Q: The target is a DUF167 domain-containing protein from Candidatus Saccharibacteria, possibly just one domain of it: MRITVYLKPGSKRGDMVVENADGSLTIFTKEPAIDGRANAAAIQLAAAHMGVAKTRVVLLRGRTARRKVFEISD

The starting design is a 75-residue minibinder: SDAERTIQPILKNLASQGLTLAQQIRKVERRMAAMRAWVKRNEADEELADDVELVRRNIVVYGEAKRRLEEALGQ

Predicted complex (target, then binder):
């Protein structure tokens, strides 16, 4: 299964996951966009949101972009 | 509508998690509580107004999702 994620890193707002109208997620993370920290946090937050193990969530596209595609494996 | 388009993915995701309806309702309640706390921390910051509105709209959508789950549980 593939999900689109819009990542907002370095957020003073605190961590949060919300649903967008098109079925994508917006993920806020305190982690900065440095050394893959924001991406790693987004994987953990998406996994928790979806109720799946973190190891099932893979960043498929958008490593350096705010719009990402995650794949959740069986 | 935008609300309905958001509710359906929420319900689909909850149904996919191997949870009973009662467990899905409790998870929705926990998410709504976290979103309300986030809004309280951030609602005074004008730079975050659009983000706060997005989260407020999600609280409303989750409330409707909760109501639908409660109806299903009562059947």
């Amino acid at each position: 299964m593939r999900i689109t994620v819009y990542l907002k890193p370095g957020s003073k707002r605190g961590d949060m996951v919300v649903e967008n109208a098109d079925g994508s997620l917006t993920i806020f993370t305190k982690e900065p966009a440095i050394d893959g920290r924001a991406n790693a946090a987004a994987i953990q937050l998406a996994a928790a949101h979806m109720g799946v193990a973190k190891t099932r969530v893979v960043l498929l596209r958008g490593r350096t972009a705010r719009r990402k595609v995650f794949e959740i494996s069986d | 509508s935008d609300a309905e388009r958001t509710i359906q993915p929420i319900l689909k995701n909850l149904a996919s998690q191997g949870l009973t309806l009662a467990q899905q309702i409790r998870k929705v309640e926990r998410r709504m509580a976290a979103m309300r706390a986030w809004v309280k921390r951030n609602e005074a910051d004008e730079e975050l107004a659009d983000d706060v509105e997005l989260v407020r709209r999600n609280i409303v959508v989750y409330g409707e999702a909760k109501r639908r789950l409660e109806e299903a549980l009562g059947q």

Where does it sit?

A: Its three helices cover the target's strand residues Met16, Val18, Glu19 and Phe28, the loops around Arg13 and Gly23, and a helix end at His49 and Met50. All structures and binding effects here are computed predictions, not measurements. Each trial is compared with the parent, the best design so far, and its swaps carry forward only if it improves on that parent.

Q: What does P9N/L48D do?

A: Predicted binding is much stronger, and this becomes the parent. In the binder's first helix, Pro9 rests against target Gly23, whereas Asn9 hydrogen-bonds to the backbone of target Ala21. In a binder loop, Asp48 keeps the leucine's contact with target Arg13 and adds a salt bridge. Either new polar interaction could explain the gain.

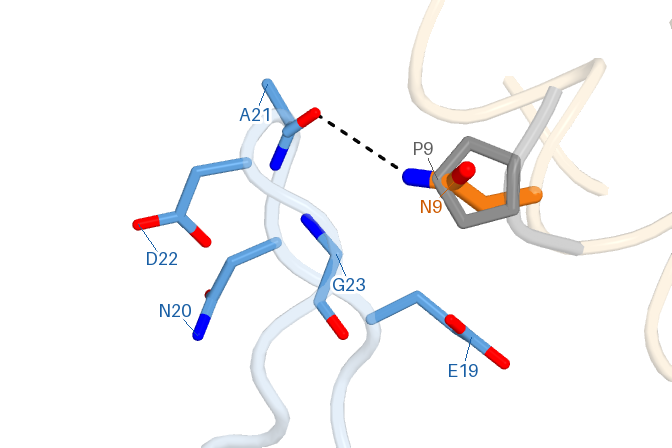
P9N near target Glu19 through Gly23, with the old side chain gray, the new one orange and target residues blue. Throughout, dashed lines are the polar contacts of just the one model drawn; some don't hold up in repeat predictions, and the text doesn't count them.

Q: How about T20S/N58A?

A: The predicted effect is neutral. Binder loop position 20 has no lasting target contact either way. In the third helix, Ala58 still touches target Val18 but lacks the asparagine's hydrogen bond to the target's Glu19 backbone. New contacts elsewhere, including a salt bridge from binder Arg31 to Glu19, may compensate.

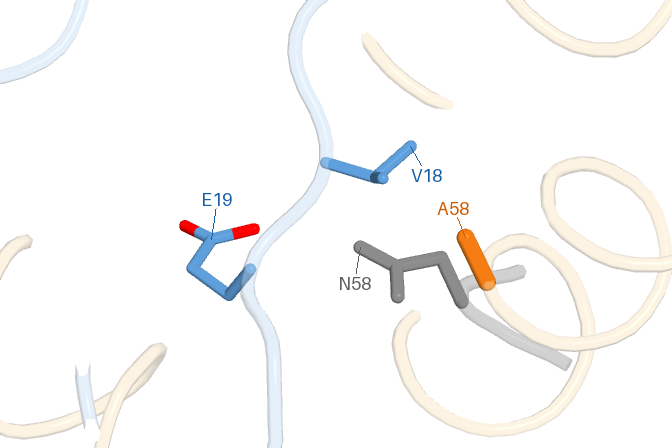
N58A beside target Val18 and Glu19.

Q: And N13K/E47Q?

A: Predicted binding is about the same. In the first helix, Lys13 keeps the asparagine's contact with target Met50, adding a salt bridge to target Glu19 and a hydrogen bond to the Gly23 backbone. Binder loop position 47 makes no steady contact before or after. The added bonds bring no evident benefit, perhaps because restraining a long, charged side chain has a cost.

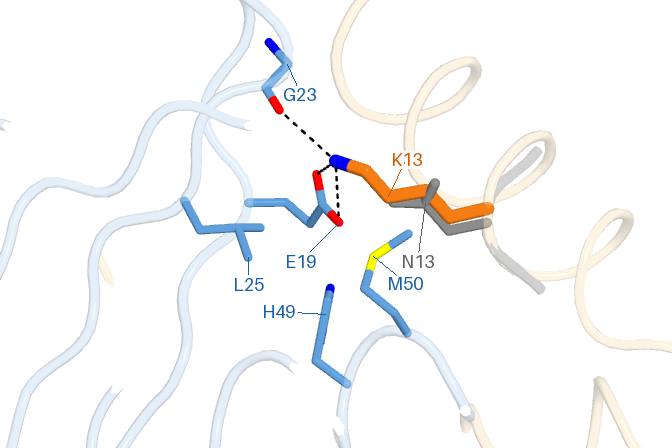
N13K with target Glu19, Gly23 and Met50.

Q: What happens with M35L/D48Q?

A: The predicted effect is negative. In the second helix, Leu35 lies against target Met16 just as methionine does. Uncharged Gln48, however, lets go of target Arg13, and binder Trp38 and Asn42 lose their hydrogen bonds to that arginine's backbone. A looser hold there is the likelier cause, though neither swap is tested alone.

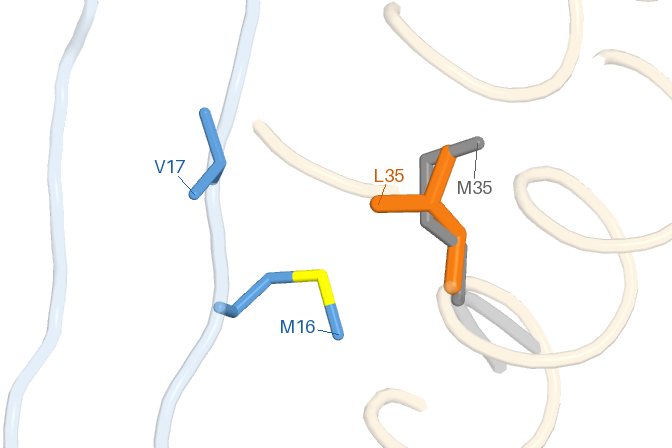
M35L next to target Met16 and Val17.

Q: What about D48E/D51L?

A: Predicted binding is weaker. Glu48 keeps its charge and touches target Arg13, but the salt bridge is gone. In the third helix, Leu51 retains contact with target Lys8 and Phe28 while losing the aspartate's salt bridges to Lys8 and Arg13. Binder Asp45 pairs with Arg13 instead, apparently too little to offset these losses and the backbone bonds that binder Trp38 and Asn42 give up.

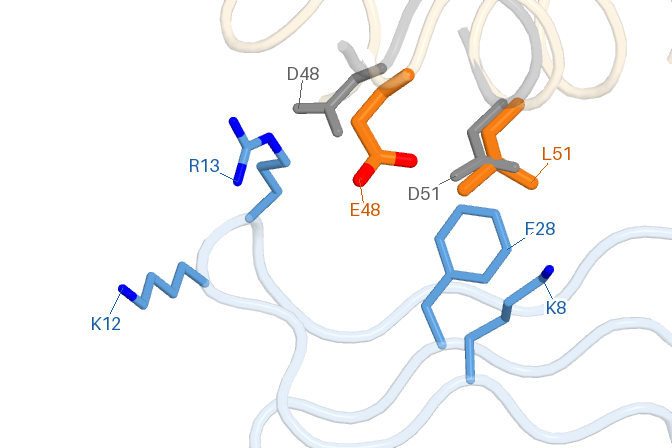
D48E/D51L among target Lys8, Arg13 and Phe28.

Q: How does W38I/N42A fare?

A: It has a large negative predicted effect. From the second helix, the parent's Trp38 covers target Arg13, Met16 and Phe28 and hydrogen-bonds to the backbone at Arg13 and Gly14, while binder Asn42 also bonds to the Arg13 backbone. The smaller, nonpolar replacements still touch Arg13 but make none of those bonds, and Ile38 falls short of Phe28. Lost packing and lost bonding may both matter.

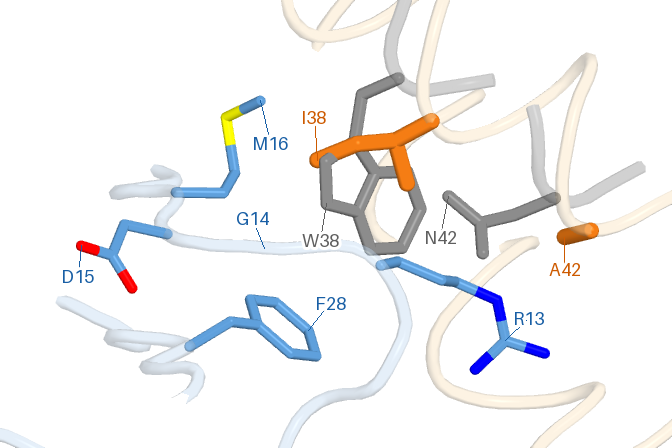
W38I/N42A facing target Arg13, Gly14, Met16 and Phe28.

Q: What comes of R5M/R31Y?

A: Binding is predicted to be weaker. Position 5, in the first helix, only grazes target Ala21 with either residue. In the second helix, Tyr31 stays against target His49 but trades the arginine's hydrogen bond to that backbone for one to target Val17. Arginine may better suit this helix end, where backbone carbonyls tend to favor a positive donor.

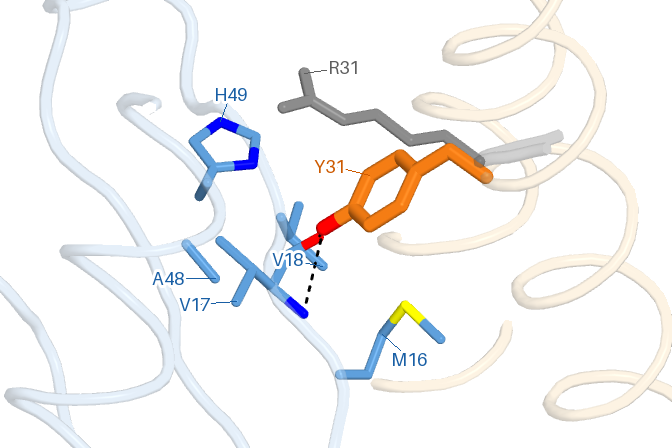
R31Y with target Val17, Ala48 and His49.

Q: And if the swaps are N13R/A34L?

A: The predicted effect is negative. Binder Arg13 keeps the contact with target Met50 and, like lysine earlier, adds bonds to target Glu19 and Gly23. Position 34, in the second helix, hardly reaches target Met16 either way. Meanwhile, binder Arg31 shifts its hydrogen bond from the target's His49 backbone to Val17. That echoes the previous trial and suggests the His49 bond is worth keeping.

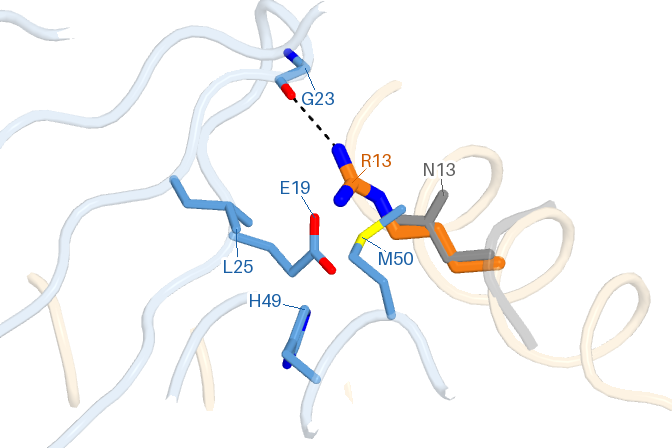
N13R near target Glu19, Gly23, His49 and Met50.

Q: What does W38F/N58Q change?

A: Predicted binding is essentially unchanged. Phe38 gives up the tryptophan's hydrogen bonds but still covers target Arg13, Met16 and Phe28. Gln58 preserves the asparagine's contact with target Val18 and its bond to the Glu19 backbone. A broad aromatic face therefore seems more important at binder position 38 than hydrogen bonding.

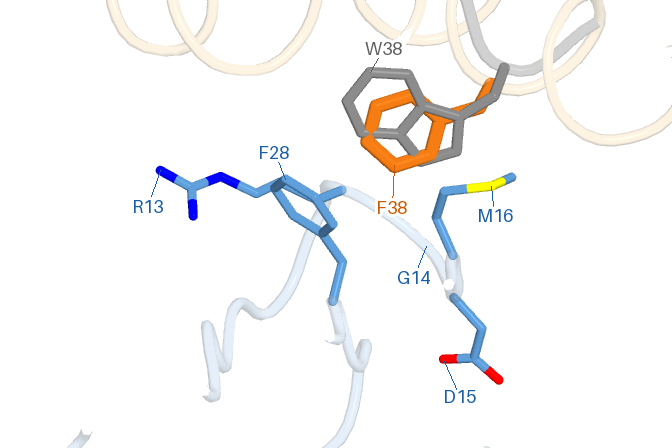
W38F against target Arg13, Met16 and Phe28.

Q: What is the result of R31F/N58A?

A: Predicted binding is far weaker. Phe31 touches target His49, but its ring cannot replace the arginine's hydrogen bond, and Ala58 again drops the bond to target Glu19. Since N58A is tolerated alongside T20S, suspicion falls on R31F, although the two losses may compound each other.

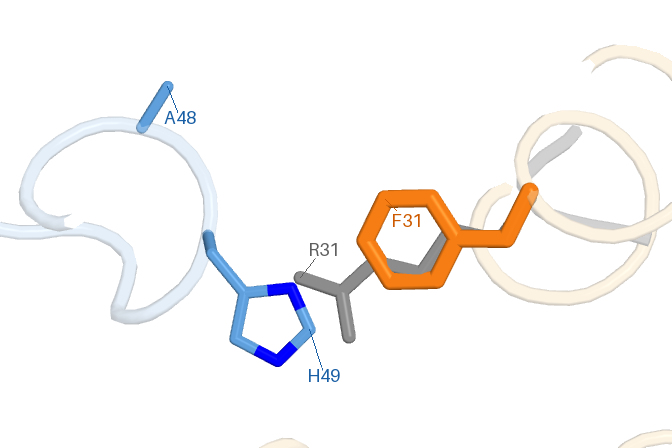
R31F beside target Ala48 and His49.

Q: How about W38E/D51W?

A: The predicted effect is strongly negative. The binder can no longer be placed reliably on the target, so the new contacts are unknown. Plausibly, glutamate is a poor substitute for an aromatic ring over target Met16 and Phe28, while tryptophan puts bulk where aspartate pairs with target Lys8 and Arg13.

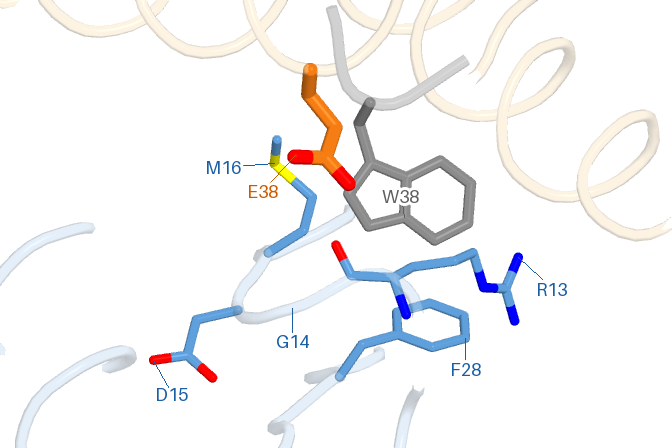
W38E with target Arg13, Met16 and Phe28.

Q: And D48E/L54T?

A: This pair makes predicted binding weaker. Here Glu48 keeps the salt bridge to target Arg13. In the third helix, Leu54 sits on target Val18 and Thr26, whereas the smaller, more polar Thr54 only brushes Val18. Lost hydrophobic contact is a reasonable explanation, but both trials containing D48E fare worse, so it may contribute.

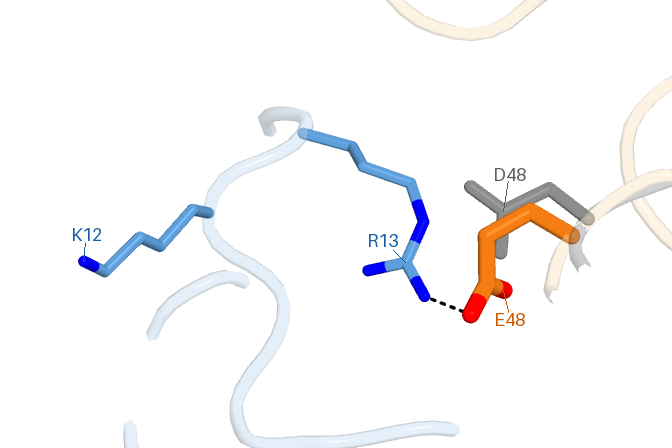
D48E near target Lys12 and Arg13.

Q: What happens with T20S/Y62H?

A: The predicted effect is positive, and both swaps join the parent. Ser20, like threonine, has no steady target contact. In the third helix, Tyr62 leans on target Glu19, while His62 scarcely meets it. Elsewhere, binder Lys27 gains hydrogen bonds to the backbone of target Ala48 and His49, and binder Arg5 settles against target Ala21. The benefit may be indirect, as the swapped residues' own contacts do not explain it.

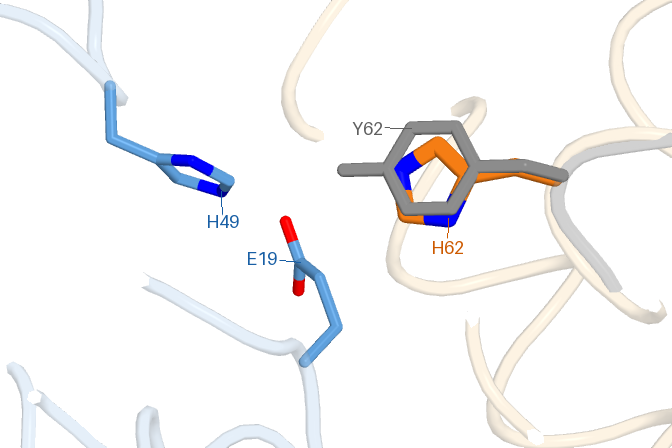
Y62H with target Glu19 and His49.

Q: Where does D2W/T6W lead?

A: To weaker predicted binding. Both positions are in the first helix. Trp2 has less contact with target Ala21 than aspartate does. Trp6 spreads across target Glu19 to Ala21, bonding to the Glu19 backbone where threonine bonds to that of Ala21. Binder Arg5, Asn9 and Ile10 all lose contacts, suggesting that the large rings displace their neighbors.

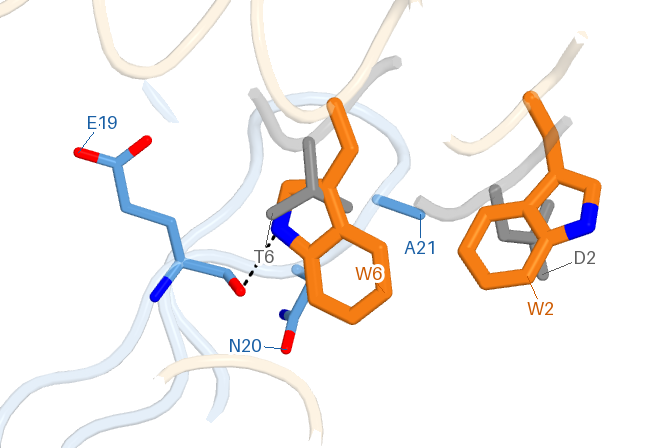
D2W/T6W along target Glu19, Asn20 and Ala21.

Q: What about I10Y/Q17N?

A: Predicted binding is much weaker. In the first helix, Tyr10 touches target Glu19 as isoleucine does. Further along, Gln17 hydrogen-bonds to the backbone of target His49 and Met50, but Asn17 loses those bonds and only skims Met50 and Gly51. Being one carbon shorter probably leaves its amide out of reach, though the tyrosine may share responsibility, since other contacts along this helix also disappear.

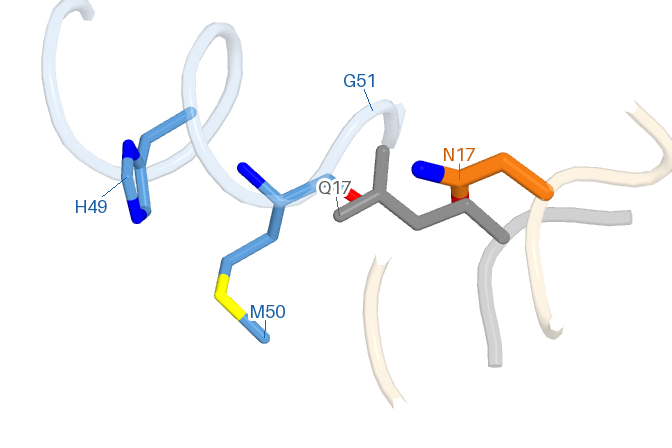
Q17N facing target His49, Met50 and Gly51.

Q: How does N9H/D51A fare?

A: The predicted effect is neutral. His9 keeps the backbone bond to target Ala21, exchanges the one to Asn20 for one to Gly23, and rests against Asp22 and Gly23. Ala51 loses the salt bridges to target Lys8 and Arg13 but touches Arg13 and Phe28. Either those bridges are dispensable or the histidine makes up for them.

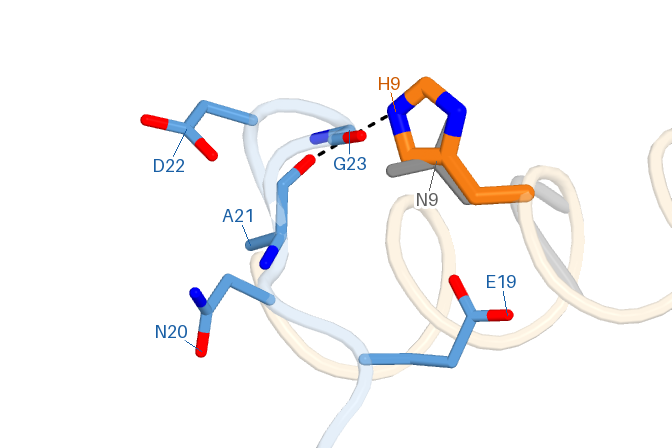
N9H beside target Glu19 through Gly23.

Q: Which design is best overall?

A: The one carrying P9N/T20S/L48D/Y62H, with a confidently modeled interface and much stronger predicted binding than the start: SDAERTIQNILKNLASQGLSLAQQIRKVERRMAAMRAWVKRNEADEEDADDVELVRRNIVVHGEAKRRLEEALGQ

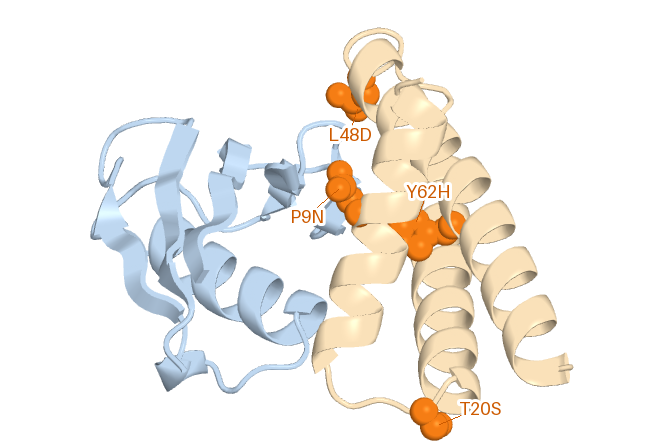
The final complex, with the target pale blue, the binder pale orange and the P9N/T20S/L48D/Y62H side chains as orange spheres.

Q: So what does this target want from a binder?

A: The predictions favor hydrogen bonds to its exposed backbone on either side of a hydrophobic patch, though paired swaps make individual roles an inference. At the target's helix end around His49, they favor long donors: binder Gln17, Lys27 and Arg31. Near target Ala21, they favor modest polar residues such as binder Thr6 and Asn9. Over the target's strands, they favor an aromatic at binder position 38 and leucine at 54, and around target Arg13, binder Asp48 supported by Asn42.

They argue against shortening binder residue 17, putting aromatics at 31, removing the ring at 38 or the charge at 48, and crowding positions 2 and 6 with tryptophans. Binder position 51 tolerates alanine in the pairing tried, while designs with leucine or tryptophan there fare worse. Extra salt bridges to target Glu19 come with no predicted gain.